The target was the FKBP-type domain of trigger factor from Mesorhizobium japonicum, a chaperone that assists the folding of newly made proteins. Its site of interest was a patch of loops, strands and a little helix, mixing aromatic and aliphatic side chains with polar ones. The binder was a 121-residue nanobody, numbered sequentially along its chain rather than by an antibody scheme.

Target sequence: GDRVSIDYVGKIDGEAFAGGAGTDQLLVLGSKEFIPGFEDQLIGTKAGDEKQVTVTFPENYQAAHLAGKEATFDVTVKEVSKPGEL

Starting nanobody: QVQLQESGGGLVQAGGSLRLSCAASGRTDIIAVMGWFRQAPGKEREFVAAIKWHDGDTNYADSVKGRFTISRDNAKNTVYLQMNSLKPEDTAVYYCAAKSSTNIIRRFHYWGQGTQVTVSS

This is the structural model for those sequences.
Amino acid sequence: GDRVSIDYVGKIDGEAFAGGAGTDQLLVLGSKEFIPGFEDQLIGTKAGDEKQVTVTFPENYQAAHLAGKEATFDVTVKEVSKPGEL
Amino acid sequence: QVQLQESGGGLVQAGGSLRLSCAASGRTDIIAVMGWFRQAPGKEREFVAAIKWHDGDTNYADSVKGRFTISRDNAKNTVYLQMNSLKPEDTAVYYCAAKSSTNIIRRFHYWGQGTQVTVSS
Repeated sequence: GDRVSIDYVGKIDGEAFAGGAGTDQLLVLGSKEFIPGFEDQLIGTKAGDEKQVTVTFPENYQAAHLAGKEATFDVTVKEVSKPGEL
Repeated sequence: QVQLQESGGGLVQAGGSLRLSCAASGRTDIIAVMGWFRQAPGKEREFVAAIKWHDGDTNYADSVKGRFTISRDNAKNTVYLQMNSLKPEDTAVYYCAAKSSTNIIRRFHYWGQGTQVTVSS
């Protein structure tokens, strides 16, 4: 998969939550580094795109206050590169 | 690479205590968070506790709060899980885990082999 550089802000019920924001985060789409469903929604995006990503945290998630909750992430795609292209 | 080795599992009576240890080796300079997960027979692996390597902040699953304590010894690259007031429901294979980022939406990606904890009624 493609590598993306993203900024994001996550919200639960319209409220930002601690740990839900990131900047300049590098992510290889398909790596399964982020919570399930997150990376799939970024497939096909281009630099400059803004996209809402909606995921549900697993019930047994490592942060108990997030477990089972639906979050919406406002994602800004800053760069997209293919493996070996920079 | 990071290698993790658990120890301290065993058989214990309900109400008893047990202390697990996990030693990290290899590229330990990249560790940002260490923690414990467990998997009971027929169930999915579930989060137990984590500790941030830099500042010692801890986080616990609701099911173990007040009974389990995670701690670290940075000099030995080791984390511990002190398990008190054990219940039969705590019976599981306990896995040590580590990740190279404090980002809460990134998953753990280094895992130990697991150590069995059995709590008899």

All structures and outcomes here were predicted by computation, and none was measured experimentally. Each trial was compared with the parent, the best design up to that point. The starting nanobody, the first parent, could not be placed on the target with confidence.

The first trial put aspartate in place of Asn103 and tryptophan in place of Arg107, both in the binder's CDR3 loop. Compared with the parent, it showed a loss of predicted affinity. The pair made the loop more acidic and more aromatic, but neither design had a reliable pose from which to read a cause.

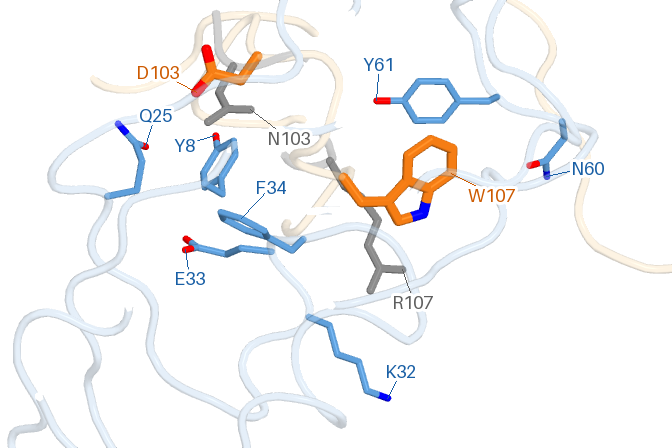
Aspartate in place of Asn103 and tryptophan in place of Arg107 near target Gln25, Glu33 and Phe34, with old side chains gray, new ones orange and target residues blue. Each close-up shows one of several predicted models, with close polar atoms joined by dashes; the text follows the consensus of the predictions, so the two can differ.

According to the model, lysine in place of Arg106 with tryptophan in place of Arg107 decreased binding. Lysine preserved the positive charge, yet the pose stayed uncertain. Tryptophan had now appeared in two unsuccessful pairs, but never alone, so it could not take the blame.

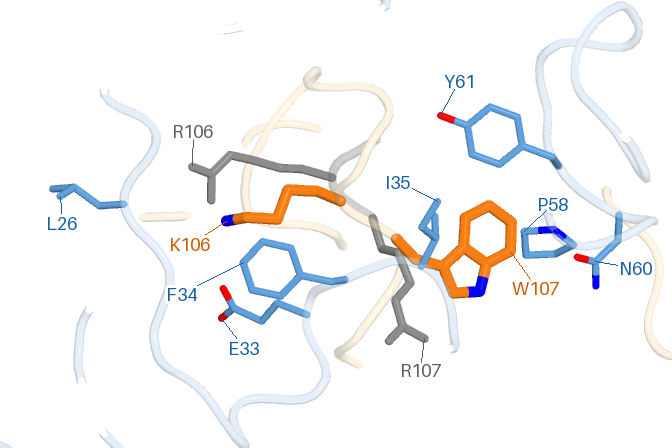
Lysine in place of Arg106 and tryptophan in place of Arg107 near target Glu33, Phe34 and Ile35.

With valine in place of Ile104, also in CDR3, the nanobody was predicted to bind more loosely. This removed a single carbon, and there were no trustworthy contacts to show why it mattered.

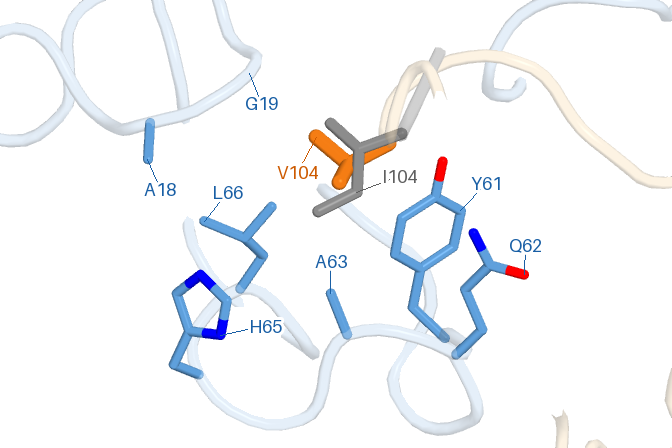
Valine in place of Ile104 near target Gly19, Tyr61 and Leu66.

When alanine in place of Asn59 in CDR2 and tyrosine in place of Phe108 in CDR3 were introduced, the modelled complex was weaker. One substitution removed an amide and the other added a hydroxyl, without settling the pose.

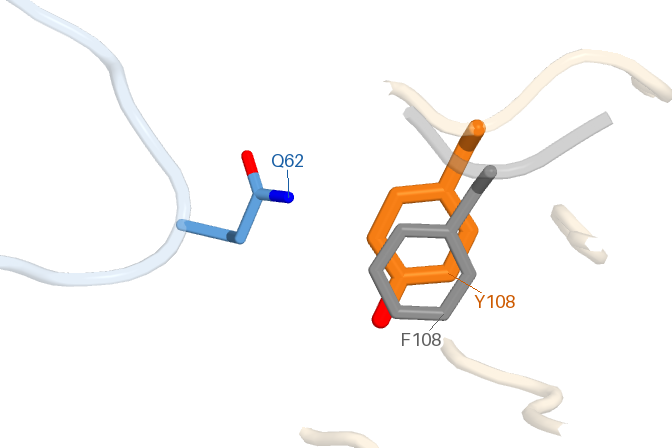
Tyrosine in place of Phe108 near target Gln62.

Serine in place of Asn103 with proline in place of Ile104 looked like a downgrade in silico. Proline restricts the backbone and has no amide hydrogen to donate, but the uncertain pose left its role unknown.

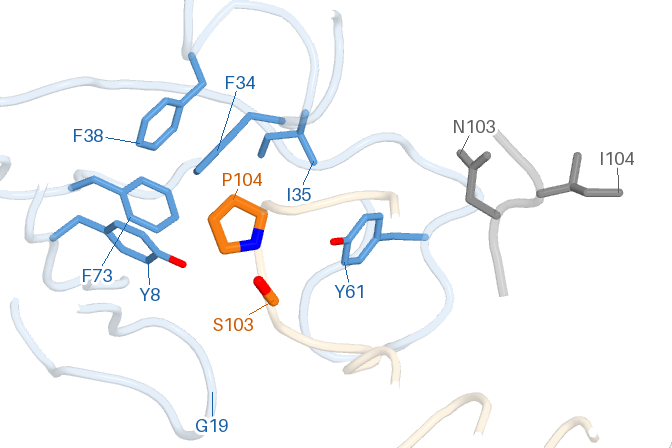
Serine in place of Asn103 and proline in place of Ile104 near target Tyr8, Phe34 and Tyr61, with the old binder laid onto the new pose.

For tyrosine in place of Lys99 with histidine in place of Arg106, the computed verdict was an impaired binder. Exchanging two basic CDR3 side chains for rings again gave no dependable interface, and the starting design remained the parent.

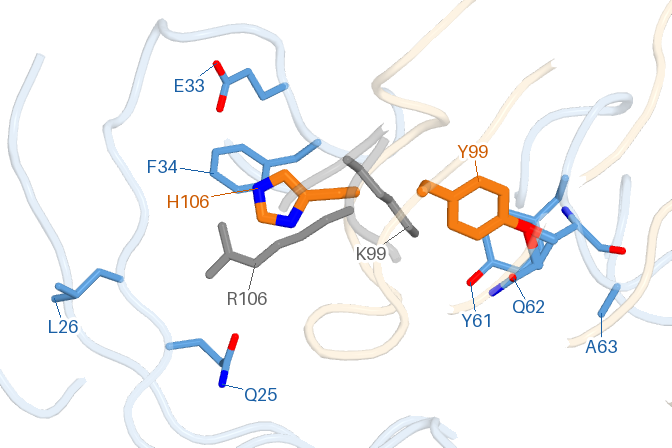
Tyrosine in place of Lys99 and histidine in place of Arg106 near target Glu33, Phe34 and Tyr61.

The binder carrying glutamine in place of Arg107 showed a gain in predicted affinity, and a credible pose emerged. Gln107 hydrogen-bonded to the backbone of target Lys32 and Phe34, made a backbone-to-backbone bond with Glu33, and rested against Phe34 and Ile35. A shorter, neutral side chain probably fitted this target loop more easily than arginine. The substitution was carried forward.

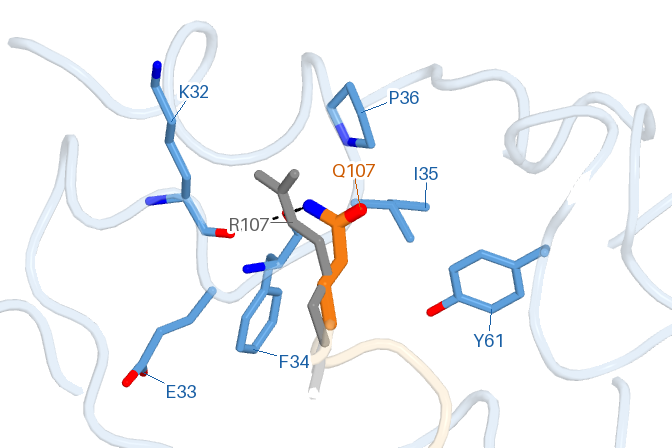
Glutamine in place of Arg107 beside target Lys32, Glu33, Phe34 and Ile35.

Glutamine in place of Arg106 decreased binding in the model. Arg106 had formed a salt bridge with target Glu33, packed against Glu33 and Phe34, and hydrogen-bonded to Gln25 and the Leu26 backbone. With glutamine the pose became uncertain again, perhaps because it offered neither the charge nor the surface to replace those contacts.

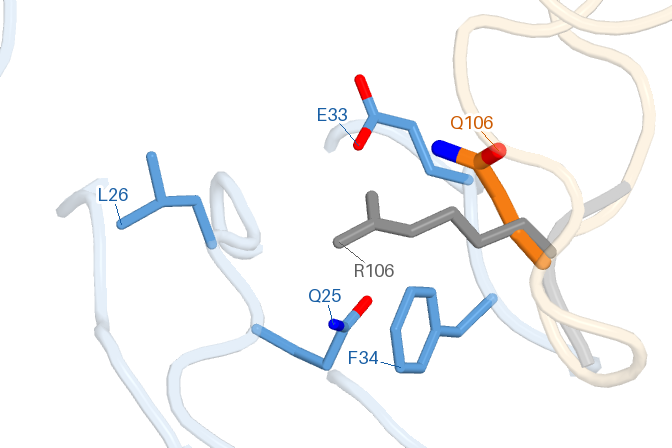
Glutamine in place of Arg106 near target Gln25, Leu26, Glu33 and Phe34.

With tyrosine in place of Arg106, the nanobody was predicted to bind far more tightly. Tyr106 gave up the salt bridge and hydrogen bonds but still lay against target Glu33 and Phe34, suggesting that a broad, flat surface served better than charge. Elsewhere, binder Ser100 gained a hydrogen bond to Glu33, Ile104 reached Gly20, and framework Phe37 met Asn60, while binder Ile105 lost contact with Phe57 and Tyr61. Some of the benefit may have come from this resettling. This design became the parent.

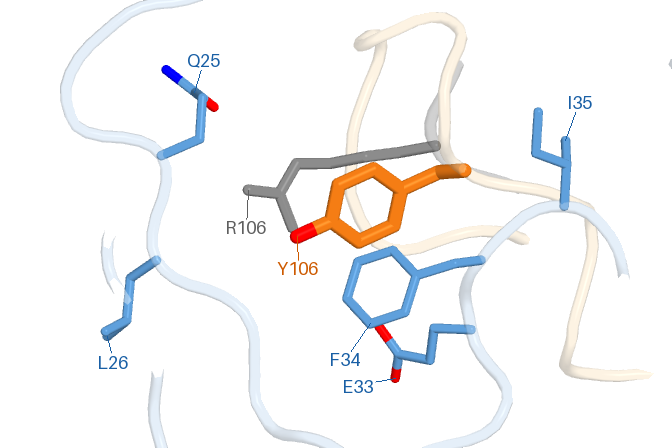
Tyrosine in place of Arg106 near target Gln25, Glu33 and Phe34.

When asparagine was introduced in place of Ser100 in CDR3, the predicted complex was much weaker. Asn100 kept the hydrogen bond to target Glu33, and binder Tyr106 even gained one to the Leu26 backbone. The contacts did not explain the loss.

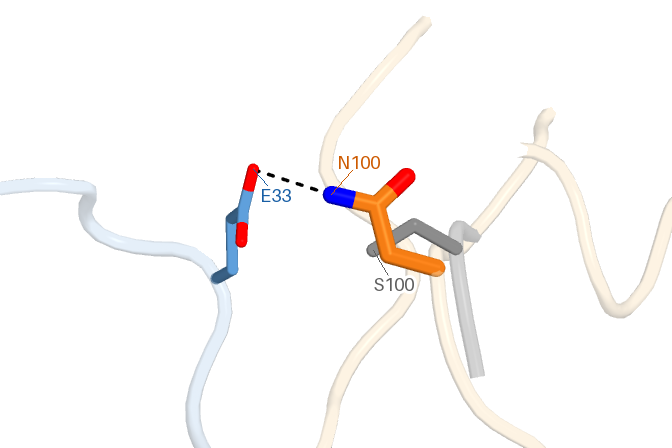
Asparagine in place of Ser100 beside target Glu33.

Glycine in place of Ser100 looked like a downgrade in the computation. The bond to target Glu33 vanished, and binder Ile105 lost its packing on Leu27. Since asparagine had kept that bond and still suffered heavily, the position seemed to need serine's small size as well as its hydroxyl. Serine stayed.

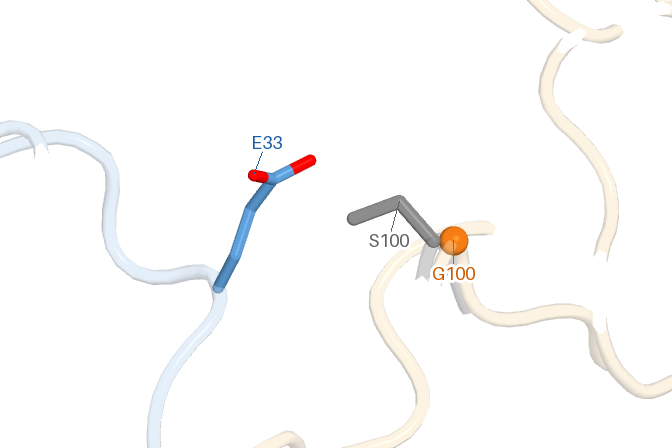
Glycine in place of Ser100 beside target Glu33.

Histidine in place of Ile104 was judged an impaired binder by the model. Ile104 had packed against target Phe17, Gly20, Phe57 and Phe73, with a backbone hydrogen bond to Tyr61. Histidine kept that bond, added others to Ala18, Gly19 and Tyr61, and touched Leu66, but left Gly20 and Phe73. Binder Phe37 and Ile105 also lost their hold on Asn60 and Leu27, respectively. The new polar contacts apparently could not repay the lost packing in these aromatic surroundings.

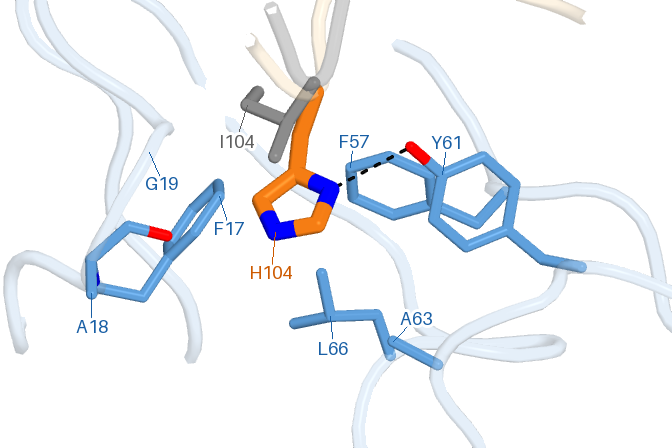
Histidine in place of Ile104 among target Phe17, Ala18, Gly19, Phe57 and Tyr61.

The binder carrying phenylalanine in place of Gln107 and tryptophan in place of Tyr110, both in CDR3, showed higher predicted affinity than the parent. Phe107 kept the backbone pairing with target Glu33 and the packing on Ile35, trading its contacts with Lys32 and Phe34 for packing on Pro58, Asn60 and Tyr61. Trp110 leaned on Glu33 where tyrosine had hydrogen-bonded to it, and binder Tyr106 now reached Leu27. Broader nonpolar contact plausibly helped, though the credit could not be divided. Both substitutions were carried forward.

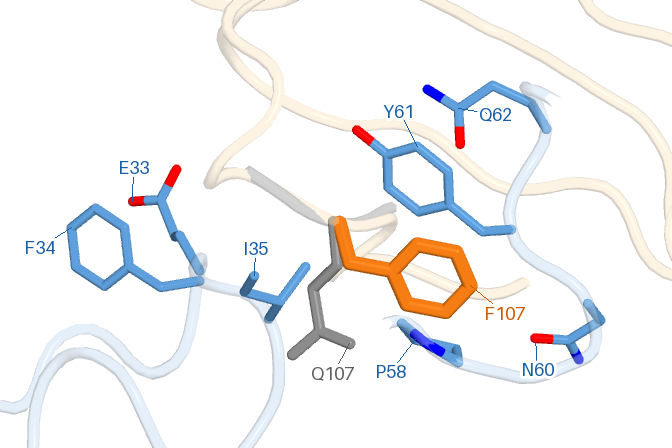
Phenylalanine in place of Gln107 near target Ile35, Pro58, Asn60 and Tyr61.

According to the model, phenylalanine in place of Ile105 in CDR3 greatly decreased binding. Ile105 had sat among target Tyr8, Leu27, Phe34, Phe38 and Phe73, its backbone hydrogen-bonded to that of Ile35. The variant had no convincing pose, suggesting that the rigid ring was too bulky for this pocket.

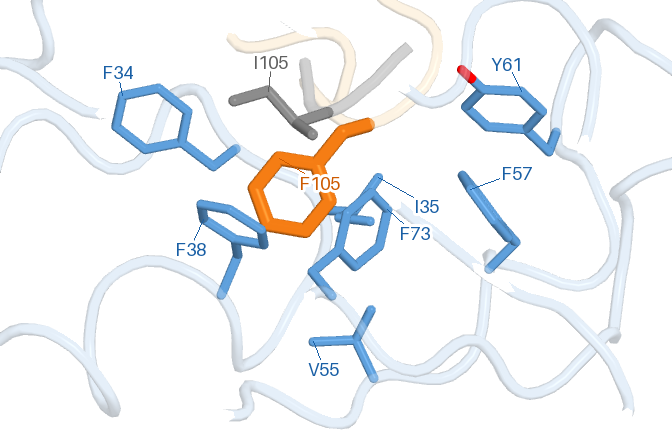
Phenylalanine in place of Ile105 near target Phe34, Phe38 and Phe73, with the variant laid onto the parent's pose.

With alanine in place of Ile105, the nanobody was expected to bind far more loosely. The backbone bond to target Ile35 survived, but of the pocket walls only Phe38 remained in contact. Binder Asn103 and Ile104 picked up contacts with Tyr8, evidently too little to make up for an underfilled pocket. Isoleucine was retained.

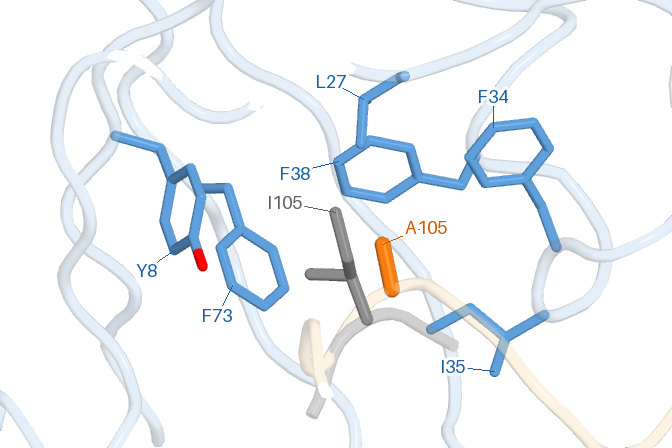
Alanine in place of Ile105 among target Tyr8, Leu27, Phe34, Phe38 and Phe73.

When histidine was introduced in place of Phe107, the computed complex was weaker. His107 kept the backbone pairing with target Glu33 and, much like glutamine, hydrogen-bonded to the Lys32 backbone and packed along Glu33, Phe34 and Ile35. It gave up Pro58, Asn60 and Tyr61, which suggested that the nonpolar ring's reach to that second loop was worth more than the hydrogen bond.

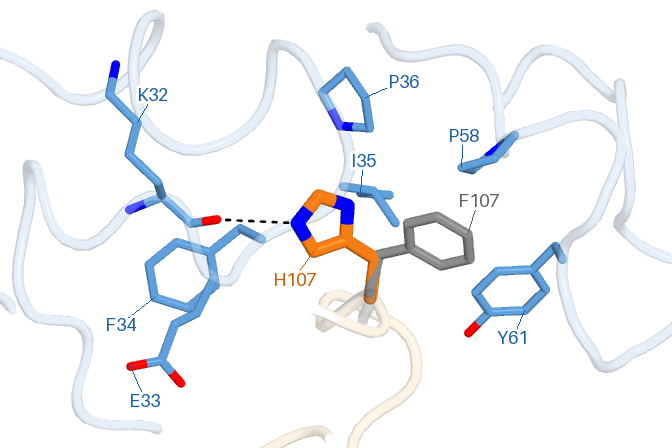
Histidine in place of Phe107 near target Lys32, Glu33, Pro58 and Tyr61.

The best design overall carried tyrosine in place of Arg106, phenylalanine in place of Arg107 and tryptophan in place of Tyr110. It was predicted to bind far better than the start, with a confidently modelled interface.

Final nanobody: QVQLQESGGGLVQAGGSLRLSCAASGRTDIIAVMGWFRQAPGKEREFVAAIKWHDGDTNYADSVKGRFTISRDNAKNTVYLQMNSLKPEDTAVYYCAAKSSTNIIYFFHWWGQGTQVTVSS

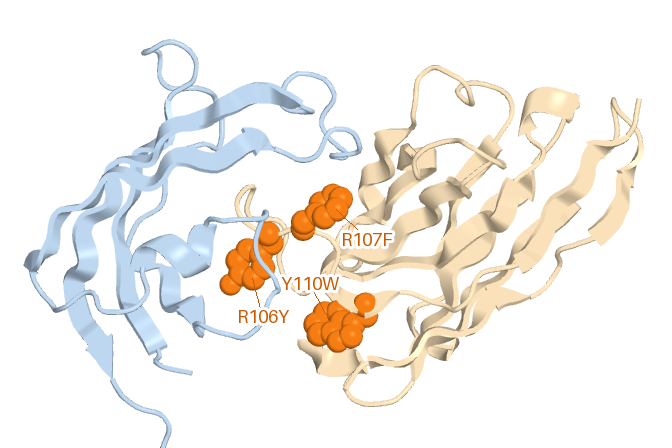
The whole final complex, with the target pale blue, the binder pale orange and the side chains that differ from the start as orange spheres.

For this target, the predictions favored an interface carried by binder positions 104 to 107, with backbone hydrogen bonds to target Glu33, Ile35 and Tyr61. Isoleucine suited both 104, against target Phe17, Phe57 and Phe73, and 105, in the pocket lined by Tyr8, Leu27, Phe34, Phe38 and Phe73. Aromatic rings suited the next two: tyrosine at 106 over Leu27, Glu33 and Phe34, and phenylalanine at 107 between Ile35 and the loop bearing Tyr61. Target Glu33 was best met by a small hydroxyl at binder position 100, while tryptophan at 110 lay against it without a separately established benefit. Binder Asn103, His109, Asn59 and framework Phe37, Arg45 and Phe47 supplied surrounding contacts. The predictions argued against arginine at 106 or 107, glutamine at 106, asparagine or glycine at 100, a much larger or smaller side chain at 105, and trading hydrophobic packing at 104 or 107 for histidine's hydrogen bonds.